The starting design was a 92-residue helical minibinder, modelled against a bacterial DUF937 domain-containing protein. Its first, second and fourth helices gathered around the target's N-terminal helices in a largely hydrophobic interface.

Target sequence: MSLMDFLQNAASALGGNPEQQVDHIAQNAPEGALGQLLAGAFHSDQTPAFGNMVGELFGQSSGAQQAGMLNQLLATLGPAVLSGAAGGALGNLLQPGATQVTPEQASQLSPAQVQEIATHAEQVHPGIVDQIAGFYAQHPTLVKTIGSAALAIALAKFKEHQQG

Starting binder: HSRRERRRMAELAYMFRLSLLPPRDQRRIALALQVLMRRHLRRKGASRRTFRRLDRMVARFLRRHGRARSEVEASVTFFDFLLEFARFVEAN

A model of the two together, with the target as the first chain:
Amino acid sequence: MSLMDFLQNAASALGGNPEQQVDHIAQNAPEGALGQLLAGAFHSDQTPAFGNMVGELFGQSSGAQQAGMLNQLLATLGPAVLSGAAGGALGNLLQPGATQVTPEQASQLSPAQVQEIATHAEQVHPGIVDQIAGFYAQHPTLVKTIGSAALAIALAKFKEHQQG
Amino acid sequence: HSRRERRRMAELAYMFRLSLLPPRDQRRIALALQVLMRRHLRRKGASRRTFRRLDRMVARFLRRHGRARSEVEASVTFFDFLLEFARFVEAN
Repeated sequence: MSLMDFLQNAASALGGNPEQQVDHIAQNAPEGALGQLLAGAFHSDQTPAFGNMVGELFGQSSGAQQAGMLNQLLATLGPAVLSGAAGGALGNLLQPGATQVTPEQASQLSPAQVQEIATHAEQVHPGIVDQIAGFYAQHPTLVKTIGSAALAIALAKFKEHQQG
Repeated sequence: HSRRERRRMAELAYMFRLSLLPPRDQRRIALALQVLMRRHLRRKGASRRTFRRLDRMVARFLRRHGRARSEVEASVTFFDFLLEFARFVEAN
């Protein structure tokens, strides 16, 4: 009996159509619930590393959301701490003395560059994880879209790491 | 992705979605998993120690879950339980 068999059989005890119930609840979940569950996933050793998940969220974000997230990092850590990460990608976008990026500047960064920036930010200031989870909790459509996709990507990367 | 990797990805995605259910349903699923796993362990001839490990895992979950201060904390507790249960399935 596989893990999926256990899970599906247990969920059938709820009655009705548990797959539709789960999908409906996920679409209507409060922002606080989504943000905190995402923060729990960021901290779990069985889900993607924080940087990987942020890179995926960034790639699915609008330019305004991209700038908003990066500006959260800049406000917390300062441009000097972040300027060297990802080969200087973020520092190269900022004009001297600037502490914020525009949506146009943010959109120039690739998801892979953002993954490196977020990984560095976490290493310097671990409290950034909960702040970024809070940011994405204000964007529930984005979080709901990524919940399954980010987990799928993380599982693939987690499996590669364990086998390497 | 290999068939095994695709299966694991589907399992994790499903556990995440189950964690969005109301706390009452989360507890009902945990108890149902215990019943199903105990039946499986009986068929496999598992040791009494293995049954106790399962029962302790579920009891610990129910205590932590009952102390949750919010639905969000309950959901995080349930997701952690599902990950632990997944490892238990792999071992047994």

All structures and outcomes here were computed rather than measured, so treat them as unverified predictions. Each design was made by editing the best binder so far, which I call the baseline.

The first design combined E11->S and R17->Y in helix 1. E11 had rested on target L3 and M4, while R17 lay against target V22 and formed a salt bridge with target D23. The pair was expected to strengthen the complex and became the baseline. S11 only grazed the target, but Y17 packed against target V22, I25 and L151. An aromatic ring may have suited that nonpolar patch better than a charge, although neither edit was tested alone.

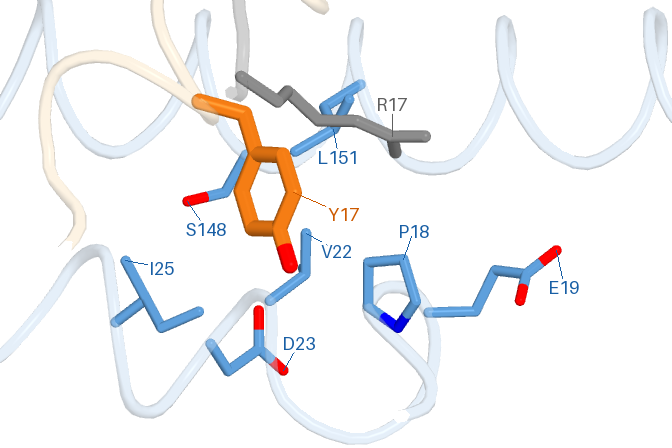
R17->Y near target V22, D23, I25 and L151, with the old side chain gray, the new one orange and target residues blue. The close-ups each come from a single predicted structure, whose polar contacts are dashed; the discussion ignores those that don't recur across predictions.

Next came S11->E with A32->R. S11 had skimmed target L3, M4 and L7, and A32 in helix 2 sat on target A10. Modelled in complex, this variant was seemingly a weaker binder. E11 regained target L3 and M4, and R32 reached target A10 and A13. Arginine may have been a poor match for two alanines, but the restored glutamate could also have contributed.

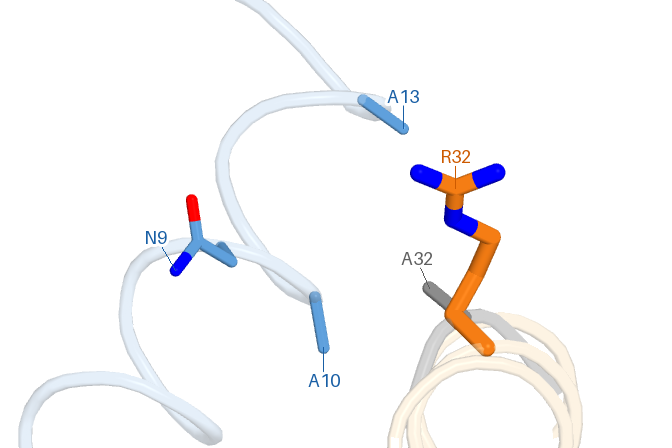
A32->R beside target N9, A10 and A13.

Y17->F was then paired with V72->A. The tyrosine had covered target V22, I25 and L151, and V72 in helix 4 touched target A33. With these edits, the binder was predicted to bind less tightly. Both positions kept their partners and F17 added target P18, while binder R8 lost target P48. The missing hydroxyl or the smaller side chain at 72 could have been responsible.

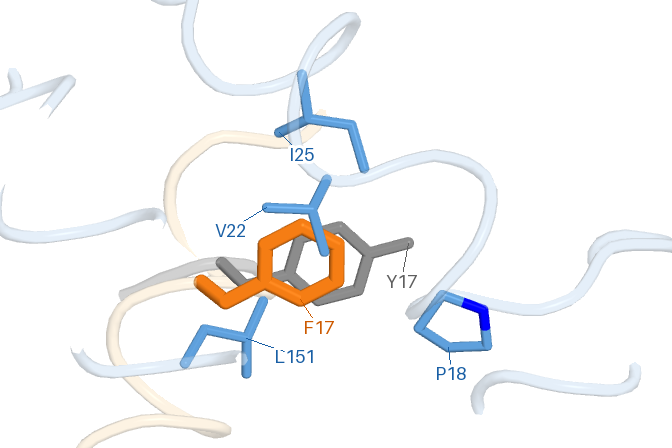
Y17->F among target P18, V22, I25 and L151.

V35->F changed a helix 2 residue that had no lasting contact with the target. Taken on its own, it appeared to disfavor binding in the model. F35 found no partner either. Binder R6 ended up near target K157, a potentially repulsive pairing, but nothing at the edited site explained the result.

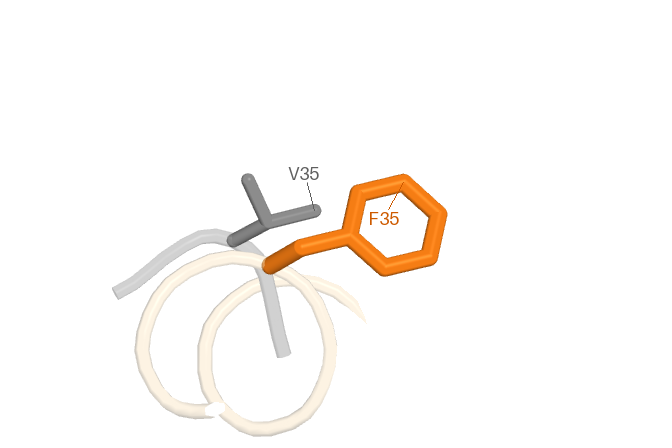
V35->F, with no target residue near enough to draw.

Another design introduced F16->R and V72->R. F16 in helix 1 had nestled against target L37, L38 and A41, and V72 against target A33. The predicted effect was weaker binding. Neither arginine settled on the target, and the binder shifted position. Charged groups are costly to bury against nonpolar side chains, which probably made these sites unsuitable.

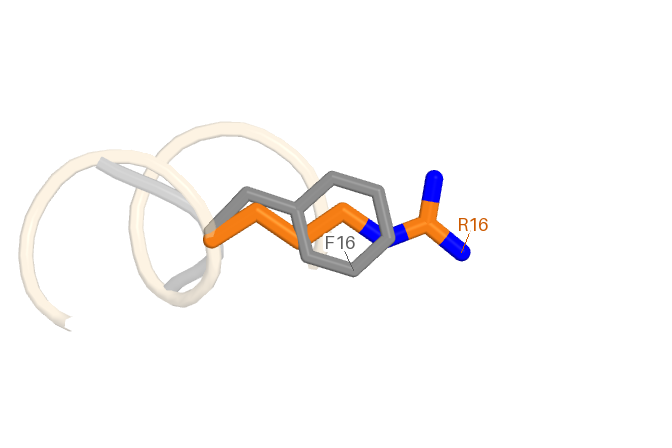
F16->R, with the old binder overlaid on the new pose and no target residue near enough to draw.

S11->E was tried again, now with Y17->P. The serine had been at the fringe of target L3, M4 and L7, and the tyrosine lay on target V22, I25 and L151. Computed affinity decreased relative to the baseline. E11 met target L3 and M4, while P17 touched only target E19 and V22. Proline has little reach and cannot donate a backbone hydrogen bond, so it plausibly cost both packing and helix stability.

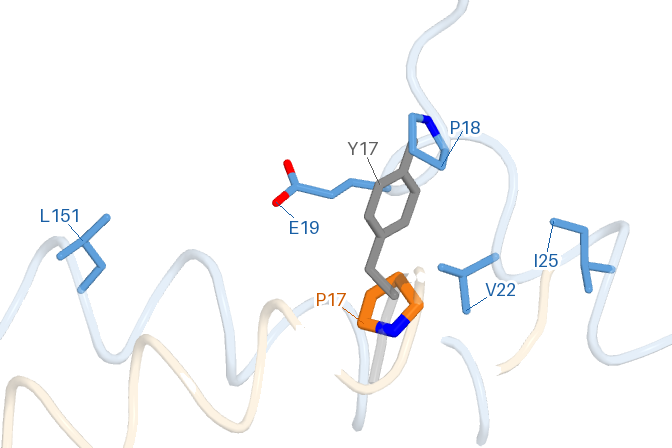
Y17->P near target E19, V22, I25 and L151.

A10->L and V89->W changed opposite ends of the chain. Binder A10 in helix 1 had touched target A154, and V89 in helix 4 sat on target L3 and F6. Together they were expected to weaken the complex greatly. L10 kept its partner, and W89 added target S2 and a hydrogen bond to the backbone of target M1. However, binder R8 lost target P48 and binder F16 lost target A41, suggesting that the added bulk disturbed the fit elsewhere.

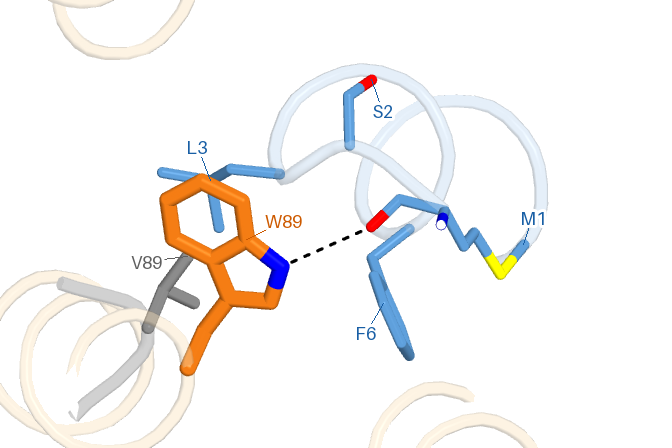
V89->W beside target M1, S2, L3 and F6.

L12->F and F16->W enlarged neighbors on one face of helix 1. L12 had contacted target A41 and P48, and F16 target L37, L38 and A41. The modelled variant was seemingly a weaker binder. F12 added target T47 and M53, while W16 exchanged target A41 for G147. The two larger rings may have been hard to seat, despite their wider reach.

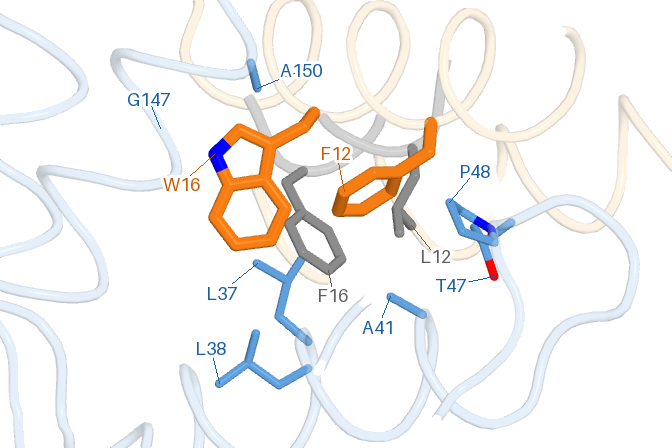
L12->F and F16->W near target L37, L38, A41, T47, P48 and G147.

L20->Y and F79->Y followed. L20 in helix 1 had fitted among target I25, A29 and L34, and F79 in helix 4 leaned on target L37 and A41. With both tyrosines, the binder was predicted to bind far less tightly. Y20 touched target I25 and L37, Y79 came away from the target, and the pose moved. This greasy surface probably had little room for extra bulk or buried hydroxyls.

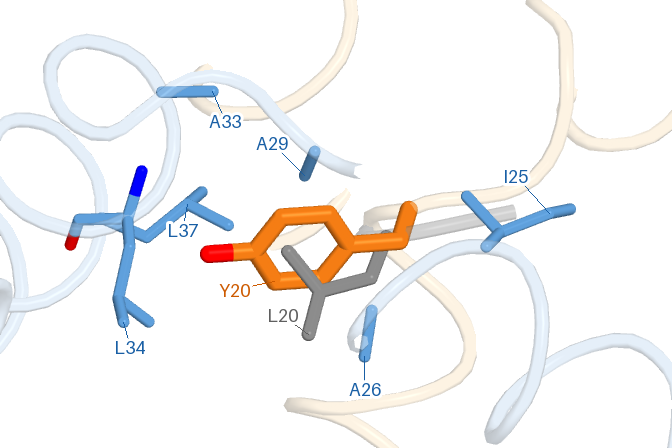
L20->Y among target I25, A29, L34 and L37.

F16->W was then made alone, replacing the ring that lay against target L37, L38 and A41. On its own, it appeared to disfavor binding strongly in the model. W16 retained only target L37, suggesting that the indole was too large to fit. The predicted loss had been milder alongside L12->F, so that edit may have partly compensated.

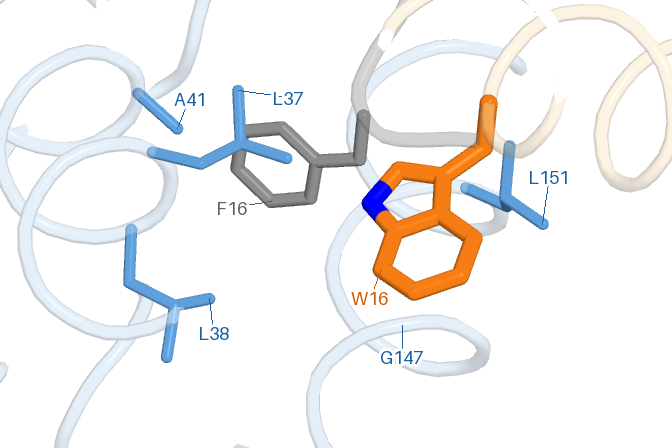
F16->W near target L37, L38, A41, G147 and L151.

Y14->F came with A86->D. Y14 in helix 1 had spanned target M4, L7, Q8, L151 and L155, and A86 in helix 4 sat against target L3. The predicted effect was much weaker binding. F14 kept most of those partners and D86 stayed beside target L3, but binder V89 lost its hold on that leucine. A carboxylate against a hydrophobic side chain was a plausible cause, though the lost hydroxyl could also have mattered.

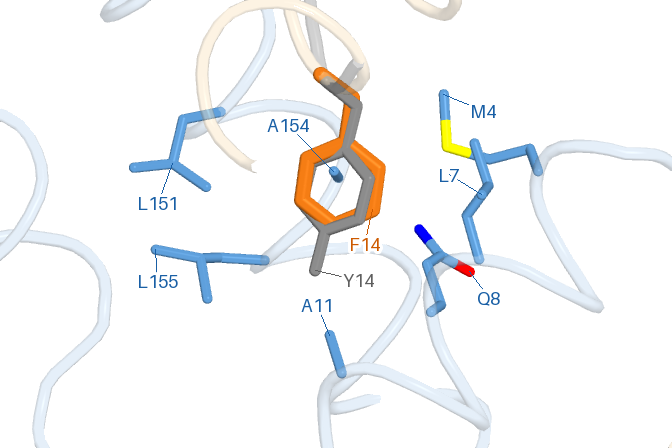
Y14->F among target M4, L7, Q8, L151, A154 and L155.

E5->L was combined with S11->E. E5, early in helix 1, had touched target P48 and hydrogen-bonded to target N52, while S11 brushed target L3, M4 and L7. Computed affinity increased, and both edits entered the baseline, which now differed from the start by L5 and Y17. L5 lay along target P48, N52 and E56, and E11 touched target M4. Leucine may have helped by adding packing and removing a negative charge near target E56. S11->E had also featured in two losing designs, which pointed toward the leucine without isolating it.

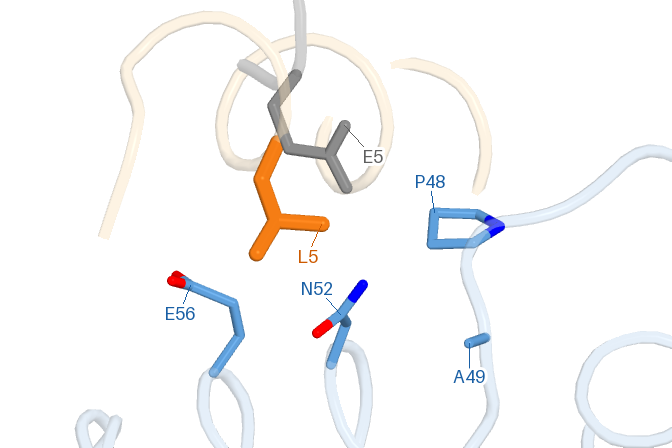
E5->L beside target P48, A49, N52 and E56.

The next design carried L18->K and R87->Q. L18 in helix 1 had pressed on target L7, and R87 in helix 4 on target Q46. The pair was expected to weaken the complex severely. The model could not place this binder reliably, so there were no new contacts to interpret. Putting a charge on the hydrophobic face of helix 1 was the more obvious suspect.

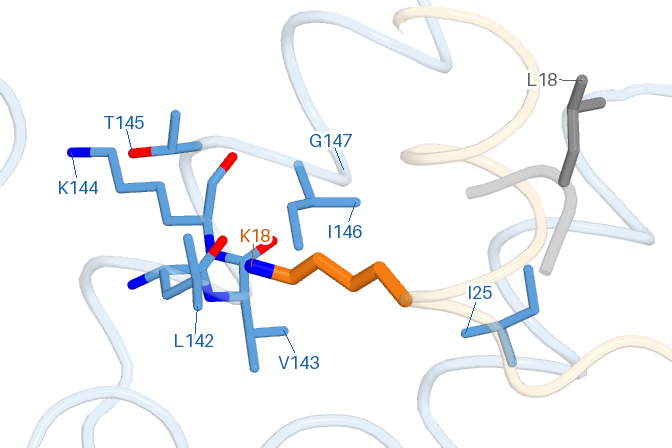
L18->K, overlaid on the earlier design's pose, with target I25 and L142 through G147.

D25->N removed the charge from a helix 2 residue that touched target L14. The modelled variant was seemingly a weaker binder. N25 still touched that leucine, while farther away binder Y14 lost target A150 and binder F16 lost target I146. The local contacts offered no clear explanation.

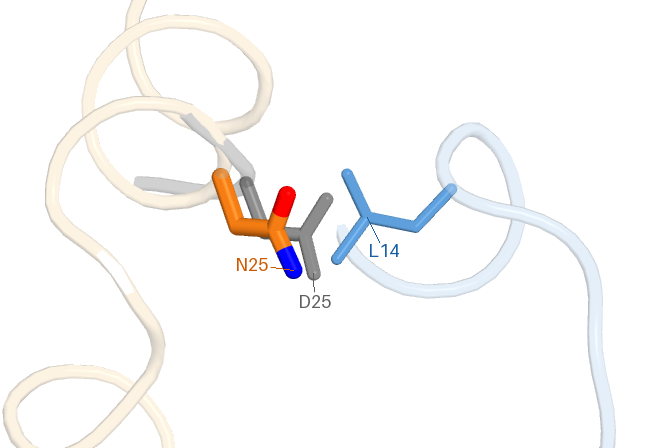
D25->N beside target L14.

H1->Q was paired with E11->I. H1, at the binder's tip, had made only glancing contact with target N52, E56 and Q115, and E11 rested on target M4. With these edits, the binder was predicted to bind less tightly. Q1 had no lasting partner, and I11 covered target L3 and M4. That looked like a reasonable chemical match, but the contacts of binder Y14 with target A150 and binder F16 with target I146 disappeared again, perhaps offsetting it.

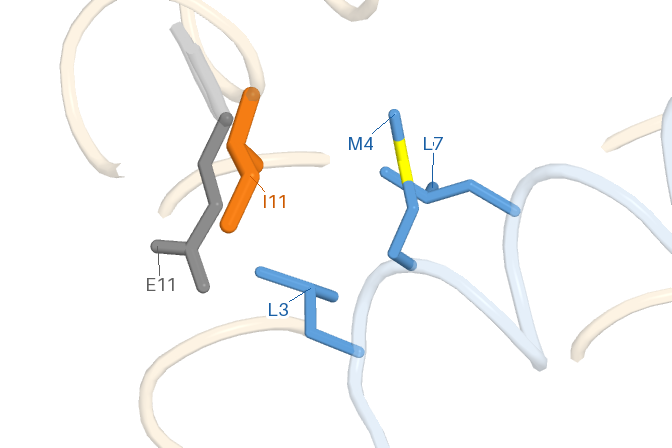
E11->I near target L3, M4 and L7.

Y17->V and S75->M came next. In this baseline Y17 hydrogen-bonded to target Q21 and lay on target V22, I25 and A150, while S75 in helix 4 just reached target L37. Taken together, the edits appeared to disfavor binding in the model. V17 touched target V22 and G147, and M75 found target A33. Valine could supply neither the ring nor the hydrogen bond, a likely cost given that phenylalanine and proline here had also been part of losing designs.

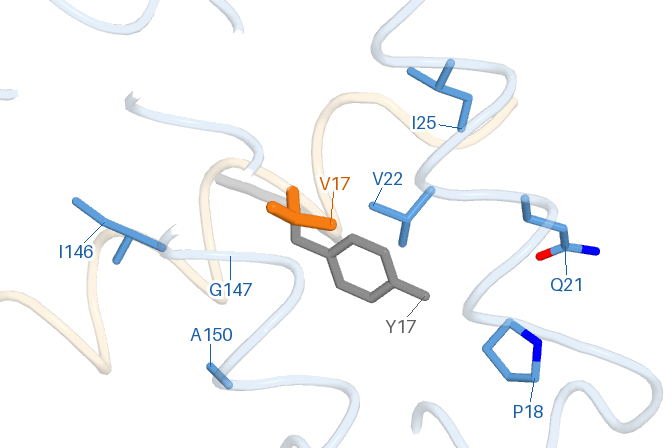
Y17->V near target Q21, V22, I25, G147 and A150.

F16->I put a branched aliphatic side chain in place of the ring that contacted target L37, L38, A41 and I146. The predicted effect was stronger binding, and the edit was kept. I16 itself touched only target L37, but binder L20 gained target A33 and L34, and binder S75 settled onto target L37. A smaller, still hydrophobic residue probably let the surrounding positions sit closer. Tryptophan alone had kept the same lone partner with the opposite result, so the fit of the neighbors seemed to matter more.

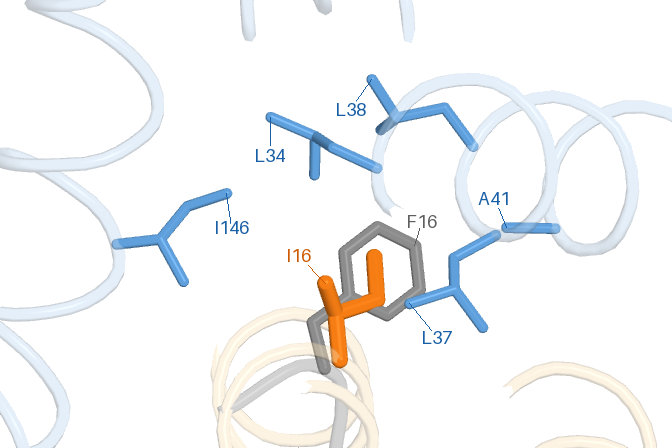
F16->I among target L34, L37, L38, A41 and I146.

That design was the best overall, with a confidently modelled interface and far better predicted binding than the start. It carried E5->L, F16->I and R17->Y, with position 11 back at its original glutamate.

Final binder: HSRRLRRRMAELAYMIYLSLLPPRDQRRIALALQVLMRRHLRRKGASRRTFRRLDRMVARFLRRHGRARSEVEASVTFFDFLLEFARFVEAN

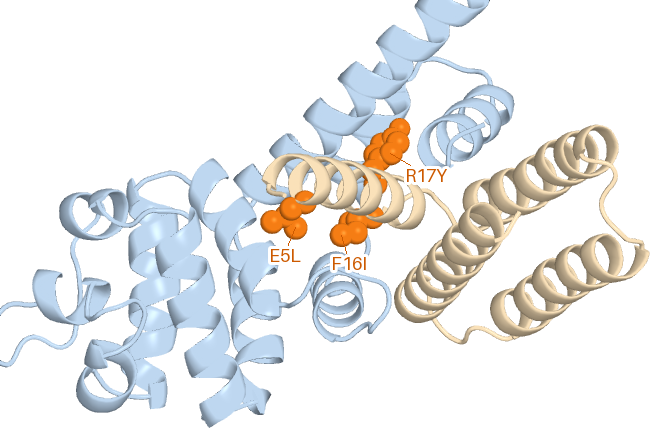
The final complex, with the target pale blue, the binder pale orange and the side chains changed by E5->L, F16->I and R17->Y as orange spheres.

Overall, the predictions favored a closely fitted hydrophobic face. Binder Y14, L18, L33, L36, F85, A86 and V89 enclosed the target's first helix around its L3, F6 and L7, while binder I16, L20 and F79 converged on target L37. Position 16 gave the clearest lesson, since single edits there favored isoleucine over phenylalanine and phenylalanine over tryptophan. Paired edits supported tyrosine at 17, with its ring on target V22 and I25 and a hydrogen bond to target Q21, and leucine at 5, against target P48, N52 and E56.

The predictions went against designs that put new charges on nonpolar contacts at binder positions 16, 18, 32, 72 or 86, proline at 17, or larger side chains at 10, 20, 79 or 89, although all of those came in pairs. They also favored leaving binder D25 and V35 alone. Extra contacts at an edited residue were a poor guide, and the model seemed to prefer side chains that let the rest of the interface stay seated.